Side-chain replacements in a nanobody modelled against Corynebacterium shikimate kinase

Starting nanobody: QVKLEESGGGLVQAGRSLRLSCAASEHFSSLASIGWFRQAPGKERESVAVIYIEFNYISYADSVKGRFTISRDNAKKTLYLQMNSLKPEDTAVYYCAALSKENWEDASWGQGTQVTVSS

Target shikimate kinase: MSKPRIVLVGPPGAGKTTVGRRLASTLSLQFVDTDQLIEEQYGTACGEVFSSLGEEQFRVAERAQVKKALAGSGVVSVGGGAVTTEETRELFADHTVVWLDVSDEVGFSRTSAAGTRPVLEADDPQKHYAELLASRRDWYREVSTYHVGTDGKRPSALVAEILELISRD

Structure prediction before any mutation:
């Protein structure tokens, strides 16, 4: 039974796409992104799929794509919200799972196009991001084999660290 | 790098409406976020409305909430800002800005479009 060489989990802004593509290239493996698989299935962006299906049905579709990706090969990036579903977390058993961790401040800055950060009292996207990360962090920890902090590290350093971690039998 | 081109600015009377457009060179699925920012003379640039694509969240500045609406057309790779009930204090250069999922260090910015609201 084939399985991915590496599975990446972590919140938005942790570097899963950048690091995952570079890992796949370095290892001469394909890169698979479960959010992209959902987009291909529905013909539109993940956020619009989420809005049209609602969260419950999105998580069902997401679990199906995660299961499919984990039955394949390569380097797999798993959508940041996938860990919220217990049945999806169970799929990670016996996989090499790298948790790309990030502080809420750094993770938010990596998702924000804003050059400025005025506090918006009625609408606080940084607080929303921090709440998302806090609600999911224990689940990222639960499913992971390795924990890699990403604050202050360039993508090339992260790739090197991960390759070192997984290079043993 | 994503290229961004704004349009739709101009001179408008207070109480009237304008719609700004921002054409992107890449599909929105490659972006972490995209939004509208503005800078009035002598003031710092501020966010107006932002779509955080990666965590499915839309934010608005308090000063525009209920009057402005951000939206997008994924097929046309175009972001919109519908500005209703315009006030003289909305006078500014409006910028579109986006952050790529793969290039988290630098946002891409449009050149800006002037919106002037006369009393």
């Amino acid at each position: 039974m084939s399985k991915p060489r590496i599975v990446l989990v972590g919140p938005p802004g942790a570097g899963k796409t950048t690091v995952g593509r570079r890992l796949a290239s370095t290892l001469s493996l394909q890169f698979v992104d479960t959010d992209q698989l959902i987009e291909e299935q529905y013909g539109t962006a993940c956020g619009e799929v989420f809005s049209s299906l609602g969260e419950e049905q999105f998580r069902v579709a997401e679990r199906a794509q995660v299961k499919k990706a984990l039955a394949g090969s390569g380097v797999v990036s798993v959508g940041g919200g996938a860990v919220t579903t217990e049945e999806t977390r169970e799929l990670f058993a016996d996989h090499t799972v790298v948790w790309l961790d990030v502080s809420d401040e750094v993770g938010f800055s990596r998702t924000s196009a804003a050059g400025t950060r005025p506090v918006l009292e009625a609408d606080d996207p940084q607080k929303h991001y921090a709440e998302l990360l806090a609600s999911r962090r224990d689940w990222y920890r639960e499913v992971s084999t390795y924990h890699v902090g990403t604050d202050g590290k360039r993508p090339s350093a992260l790739v090197a660290e991960i390759l070192e971690l997984i290079s043993r039998d | 790098q994503v290229k961004l081109e704004e349009s739709g600015g101009g001179l408008v009377q207070a109480g009237r409406s304008l719609r700004l457009s921002c054409a992107a060179s890449e599909h929105f699925s490659s972006l972490a976020s995209i939004g509208w920012f503005r800078q009035a003379p002598g003031k710092e640039r501020e966010s107006v409305a932002v779509i955080y694509i990666e965590f499915n969240y839309i934010s608005y500045a308090d000063s525009v909430k209920g009057r402005f609406t951000i939206s997008r057309d994924n097929a046309k790779k175009t972001l919109y800002l519908q500005m209703n009930s315009l006030k003289p204090e909305d006078t500014a250069v409006y910028y579109c800005a986006a952050l790529s999922k793969e290039n988290w260090e630098d946002a891409s910015w449009g050149q800006g479009t002037q919106v002037t609201v006369s009393s």

The starting binder places CDR2 against the target's helical residues Phe108, Pro125, His128 and Tyr129. CDR1 and CDR3 converge on target Thr111–Ala113, and CDR3 also reaches Gly15, Thr18 and Arg21. Numbering is sequential along each chain and follows no antibody scheme. All structures and effects on binding are computed, and none is measured. Each variant is made from, and compared with, the best design so far, called the incumbent.

1. Glu54→Ser and Phe55→Trp alter CDR2, where Glu54 touches target Pro12 and Phe55 meets target Phe108, Thr111, His128 and Tyr129. Carrying both, the binder is predicted to bind better and becomes the incumbent. Trp55 keeps those partners, adds Pro12, Pro125 and Leu132, and hydrogen-bonds to Thr111, while Ser54 makes little contact. The larger ring plausibly fills this mostly nonpolar pocket better, although neither replacement is tested alone.

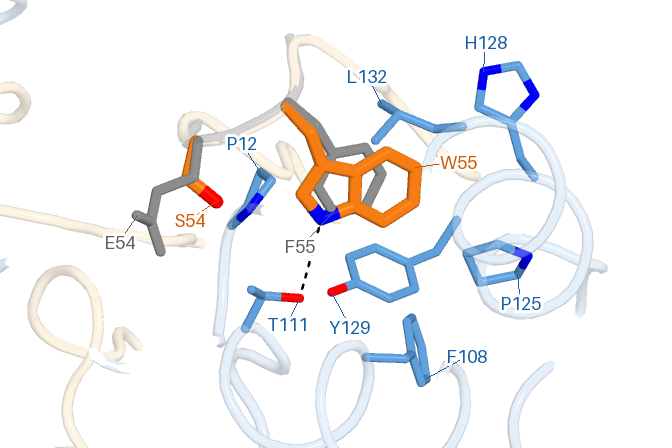
Glu54→Ser and Phe55→Trp among target residues including Phe108, His128 and Tyr129, with old side chains gray, new ones orange and the target's residues blue. In every panel, a dashed line is a polar contact in that particular model; a bond that most other predictions lack is treated as absent in the text.

2. Ser54→Ile replaces a residue that only grazes target Pro12 and Thr111. It leaves the predicted hold on the target tighter and is carried forward. Ile54 lies against both residues, suggesting that a branched hydrocarbon fills space that serine leaves open.

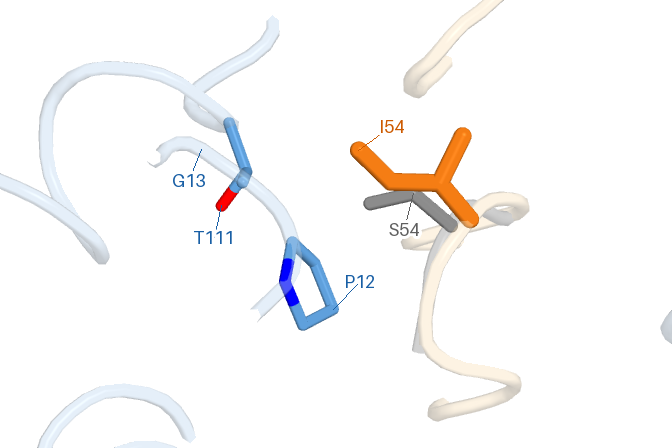
Ser54→Ile beside target Pro12, Gly13 and Thr111.

3. Glu102→Asp and Glu105→Asp shorten two CDR3 acids. Glu102 forms a salt bridge with target Arg21 and a backbone hydrogen bond to target Thr18, whereas Glu105 has no steady partner. Upon these replacements, the complex is predicted to form far less readily. Asp102 keeps both bonds and Asp105 remains free, so the local contacts do not explain the decline.

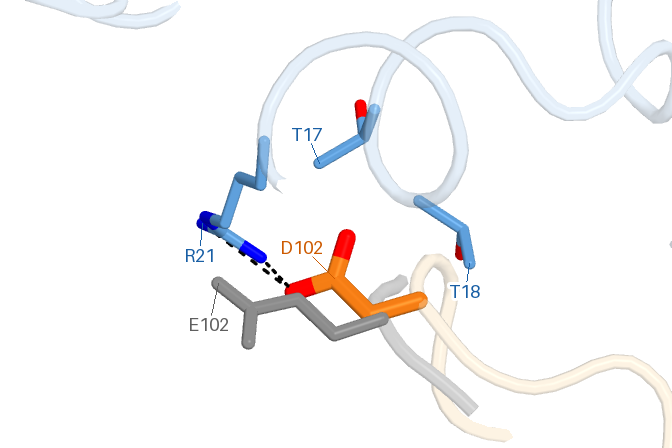
Glu102→Asp beside target Thr17, Thr18 and Arg21.

4. Ser59→Tyr and Lys101→Tyr affect CDR2 and CDR3. Ser59 hydrogen-bonds to target Asp124 and touches Pro125, while Lys101 pairs with target Glu39. Introducing the tyrosines brings a large decline in predicted binding. No reliable pose emerges, but crowding at position 59 or the missing salt bridge could contribute.

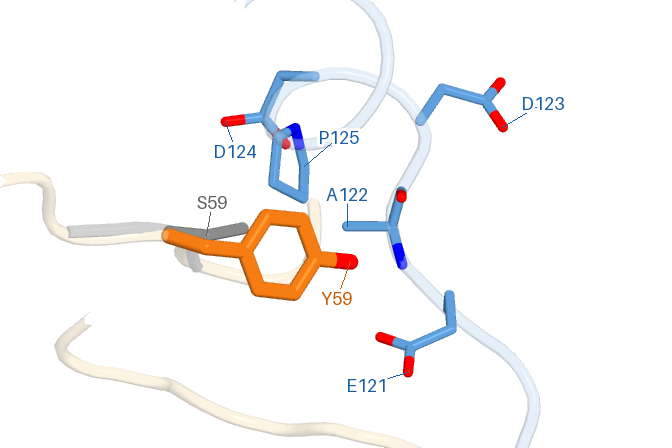
Ser59→Tyr laid onto the incumbent's pose, near target Glu121 to Pro125.

5. Tyr57→Gln accompanies Ser59→Tyr in CDR2. Both original residues contact target Asp124 and Pro125, and Tyr57 also touches His128. With this pair, the binder is much impaired in predicted binding and cannot be placed with confidence. Tyr59 is shared with the previous variant, which casts suspicion on its bulk, though losing the ring at 57 may also matter.

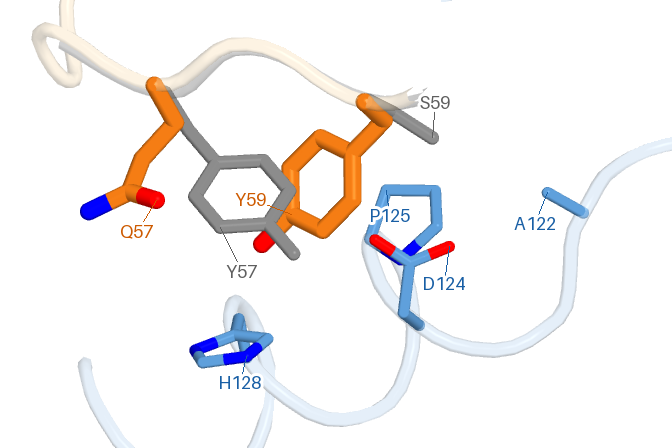
Tyr57→Gln and Ser59→Tyr laid onto the incumbent's pose, near target Asp124, Pro125 and His128.

6. Glu102→Asn removes the charge that pairs with target Arg21. It leaves the modelled hold about as it was, and the incumbent stays. Asn102 hydrogen-bonds to target Thr18, and binder Asp106 gains hydrogen bonds to target Thr116. The salt bridge appears dispensable, perhaps because these bonds compensate.

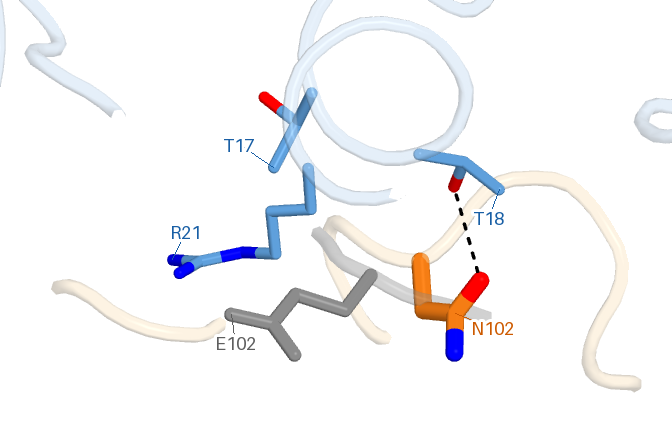
Glu102→Asn beside target Thr17, Thr18 and Arg21.

7. Glu102→Met and Ala107→Val add nonpolar groups to CDR3, replacing the partner of target Arg21 and an alanine that skims target Ala113–Gly115. The complex is then predicted to form less readily. Met102 rests on Thr18 and Arg21 without polar bonds, and Val107 meets Ala113. Binder framework contacts with target Val119 and Leu120 are lost, which may outweigh the added packing.

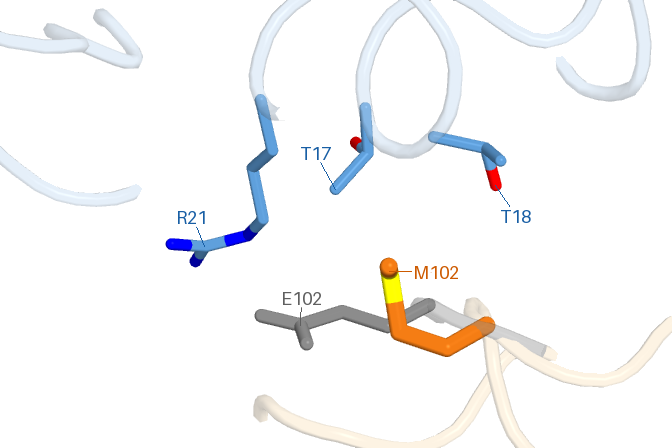
Glu102→Met beside target Thr17, Thr18 and Arg21.

8. Leu99→Ile is combined with Glu102→Asn in CDR3. Leu99 touches target Thr111 and Ser112, and Glu102 engages target Thr18 and Arg21. The result is an improvement in predicted binding, and both replacements are kept. Ile99 additionally reaches Ala113, Asn102 barely meets Thr18, and binder Asn103 now engages target Gly13, Gly15 and Arg110. Since Asn102 alone is neutral, isoleucine probably supplies the gain, perhaps by reseating the loop.

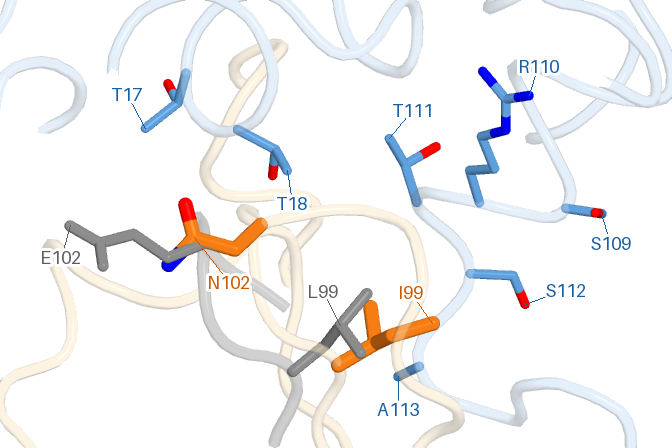
Leu99→Ile and Glu102→Asn near target Thr18 and Ser109 to Ala113.

9. Asn103→Gly removes a CDR3 side chain at a position that touches target Gly13 and Arg110 and hydrogen-bonds to the Gly15 backbone. Carrying it, the binder is impaired in predicted binding. Gly103 retains only a faint contact with Arg110, suggesting that the amide helps anchor CDR3 to the target's glycine-rich loop.

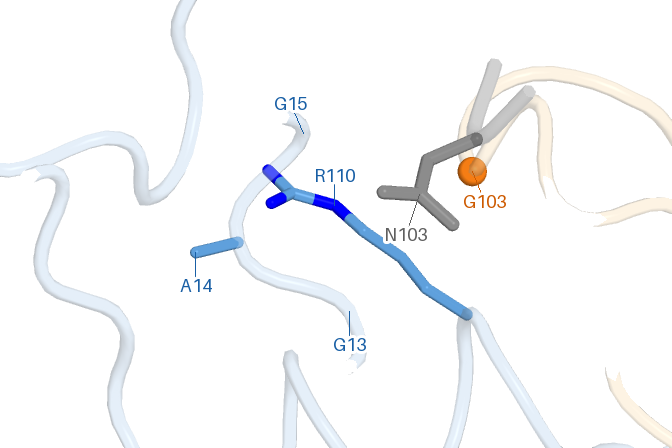
Asn103→Gly beside target Gly13, Ala14, Gly15 and Arg110.

10. Tyr57→Glu and Trp104→Tyr change two aromatics. Tyr57 contacts target Asp124, Pro125 and His128. In CDR3, Trp104 lies against target Gly15, Thr18, Val19, Pro155 and Leu158 and hydrogen-bonds to the Lys153 backbone. The pair leaves the predicted hold far looser, with no dependable pose. Glutamate could be repelled by Asp124, and tyrosine may cover the nonpolar patch poorly.

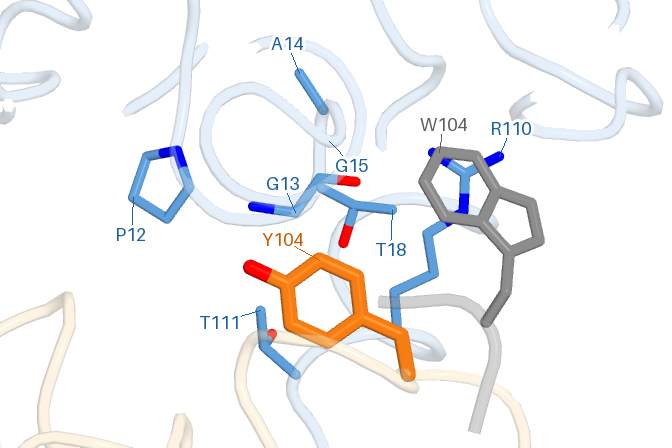
Trp104→Tyr laid onto the incumbent's pose, near target Gly15, Thr18 and Arg110.

11. Ile34→Gln in CDR1 and Ala98→Trp in CDR3 replace residues that scarcely reach target Ala113. Upon this change, the modelled complex forms far less readily. Neither new residue contacts the target steadily, and binder Ser33 loses its hydrogen bond to Ala113. These positions probably face the nanobody's core, where polarity or bulk could distort the binding surface.

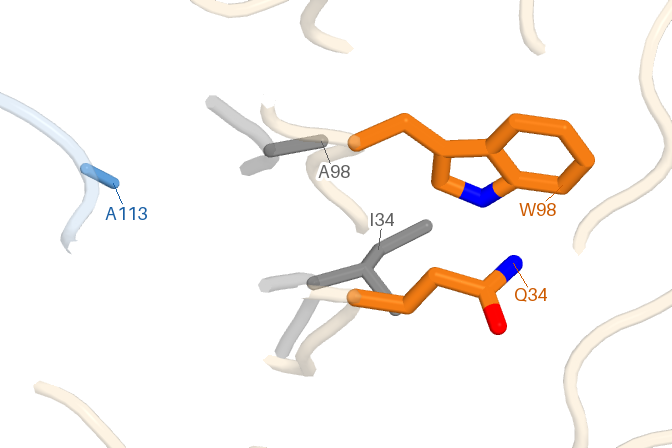
Ile34→Gln and Ala98→Trp near target Ala113.

12. Tyr52→Phe and Trp104→Phe affect the CDR2 ring against target Phe108 and Pro125 and the CDR3 ring against target Val19, Pro155 and Leu158. Introducing them gives a steep decline in computed binding. Phe52 keeps its partners and adds Thr111 and Ser112, but Phe104 moves to Gly13 and Arg110. Vacating the tryptophan's patch, along with its Lys153 hydrogen bond, seems the likelier cause.

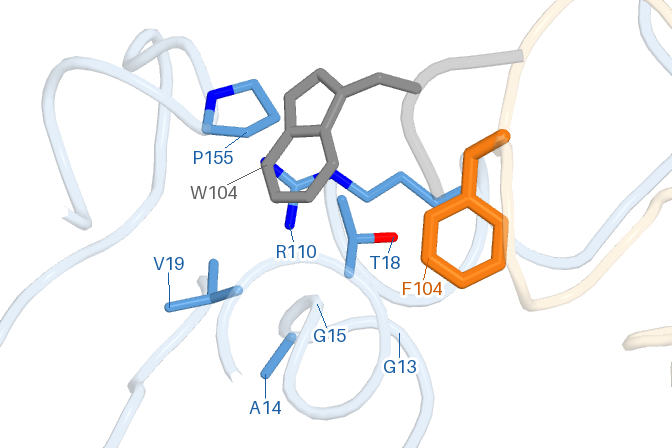
Trp104→Phe among target residues including Gly13, Val19, Arg110 and Pro155.

13. Tyr52→Met and Asp106→Leu remove the ring beside target Phe108 and Pro125 and a CDR3 acid that hydrogen-bonds to target Thr116. Carrying both, the binder is severely impaired in predicted binding, and its placement is uncertain. Leucine's side chain cannot hydrogen-bond, and flexible methionine may substitute poorly for a flat ring, but the effects cannot be separated.

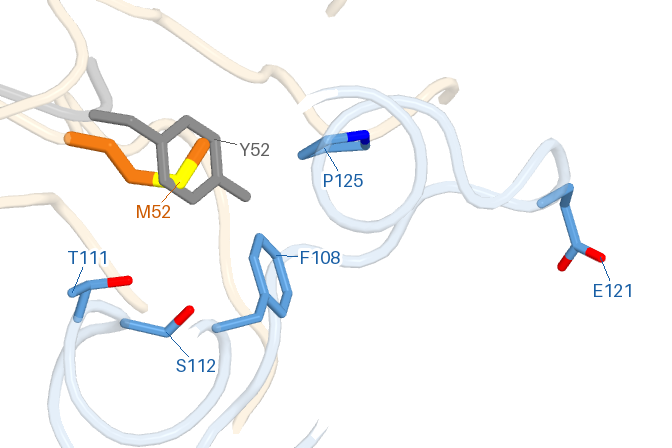
Tyr52→Met laid onto the incumbent's pose, near target Phe108, Thr111 and Pro125.

14. Ser59→Gly and Asn103→Asp alter the contacts with target Pro125 and with target Gly13, Gly15 and Arg110, respectively. They leave the predicted hold much looser. Gly59 merely brushes target Asp123, while Asp103 keeps the Gly15 hydrogen bond but leaves Arg110. Framework contacts with target Val119 and Leu120 also lapse, so the cost may be spread across the interface.

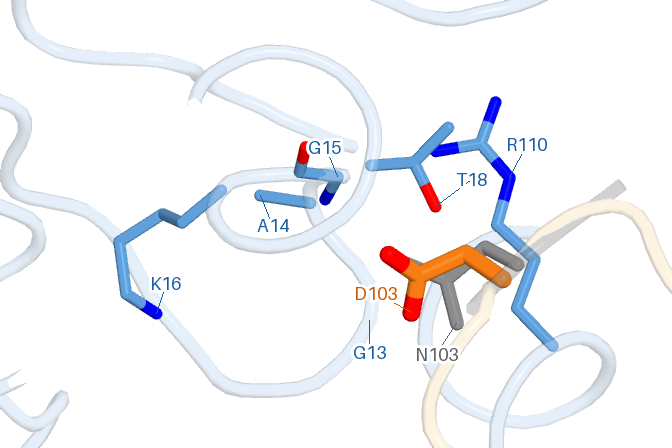
Asn103→Asp near target Gly13, Gly15, Thr18 and Arg110.

15. Asn103→His and Trp104→Tyr change the CDR3 neighbours that together span target Gly13, Gly15, Arg110 and the patch around Pro155. The complex is now predicted to form much less readily. His103 has no steady partner, and Tyr104 shifts to Gly13 and Arg110, as Phe104 does. The smaller ring apparently fails to hold the tryptophan's site, and the lost asparagine contacts may add to the cost.

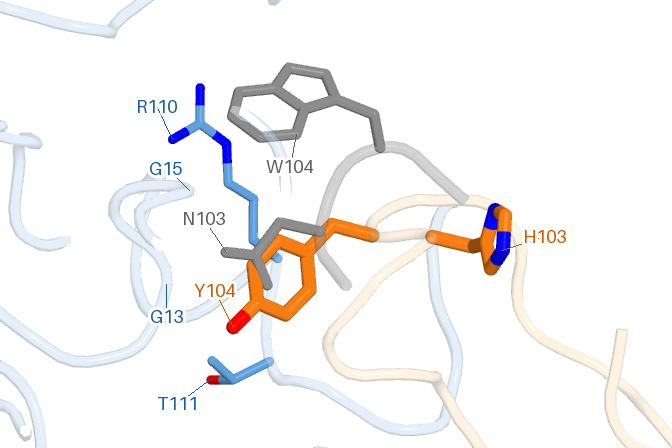
Asn103→His and Trp104→Tyr near target Gly13, Gly15 and Arg110, with the old binder laid onto the new pose.

16. Ser29→Thr in CDR1 and Asn56→Leu in CDR2 replace residues in slight contact with target Glu39 and with target Gly47 and Phe50, respectively. Introducing them yields no appreciable shift in predicted binding, and the incumbent stays. Thr29 rests on Glu39 and Ala45, and Leu56 on Gly47 and Phe50. These contacts may be too peripheral to matter.

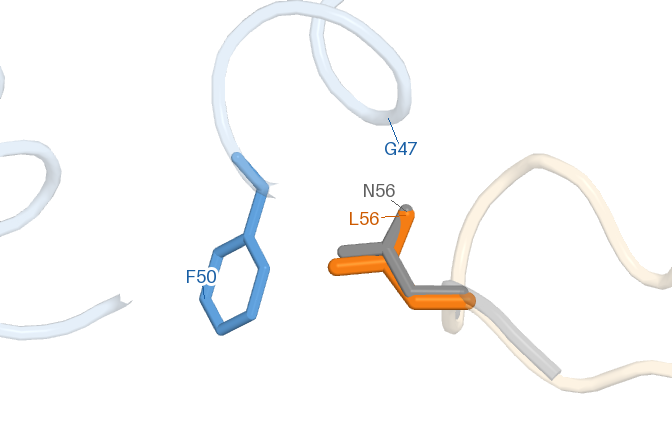
Asn56→Leu beside target Gly47 and Phe50.

17. Ser33→Asn changes a CDR1 residue hydrogen-bonded to the backbone of target Thr111 and Ala113, and Trp104→Asp changes the ring against target Val19, Pro155 and Leu158. With both, the binder is greatly impaired in predicted binding and has no trustworthy pose. A small acid is probably ill suited to that nonpolar patch, and asparagine may not fit where serine does.

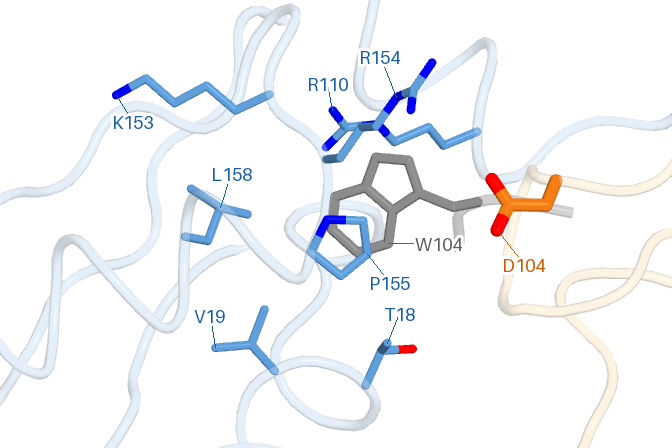
Trp104→Asp laid onto the incumbent's pose, near target Val19, Lys153, Pro155 and Leu158.

The best design overall is variant 8, which carries Glu54→Ile, Phe55→Trp, Leu99→Ile and Glu102→Asn. It has a confidently modelled interface and is predicted to bind far better than the starting nanobody.

Final nanobody: QVKLEESGGGLVQAGRSLRLSCAASEHFSSLASIGWFRQAPGKERESVAVIYIIWNYISYADSVKGRFTISRDNAKKTLYLQMNSLKPEDTAVYYCAAISKNNWEDASWGQGTQVTVSS

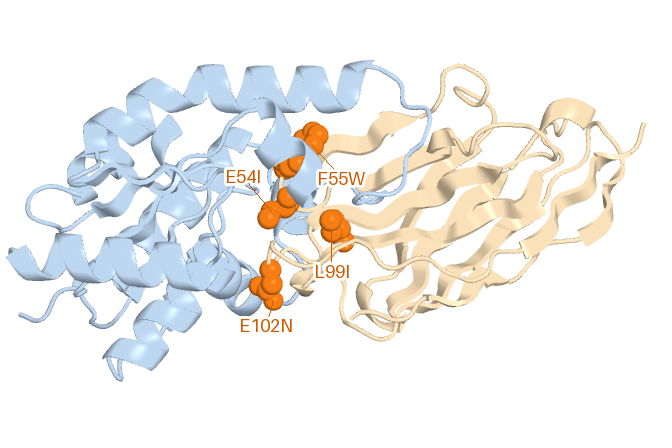
The whole final complex, with the target pale blue, the binder pale orange and side chains that differ from the start as orange spheres.

For this target, the predictions favor two large aromatic anchors on the binder: Trp55 in the pocket lined by target Phe108, Tyr129 and Leu132, and Trp104 against target Val19, Pro155 and Leu158. Isoleucines at binder positions 54 and 99 supply nonpolar packing around target Thr111. Small polar residues suit the exposed backbone, with binder Asn103 at target Gly15, Ser33 at Thr111 and Ala113, and Asp106 at Thr116. Binder Tyr52, Tyr57 and Ser59 are best retained around target Pro125, whereas position 102 needs no charge, and added packing at 29 and 56 brings no predicted benefit.

The predictions disfavor stripping the side chain from binder position 103. They also argue against shrinking Trp104, putting tyrosine or glycine at 59, and introducing polarity at 34 or bulk at 98, although this evidence, like that for keeping positions 33, 52, 57 and 106, comes only from paired replacements.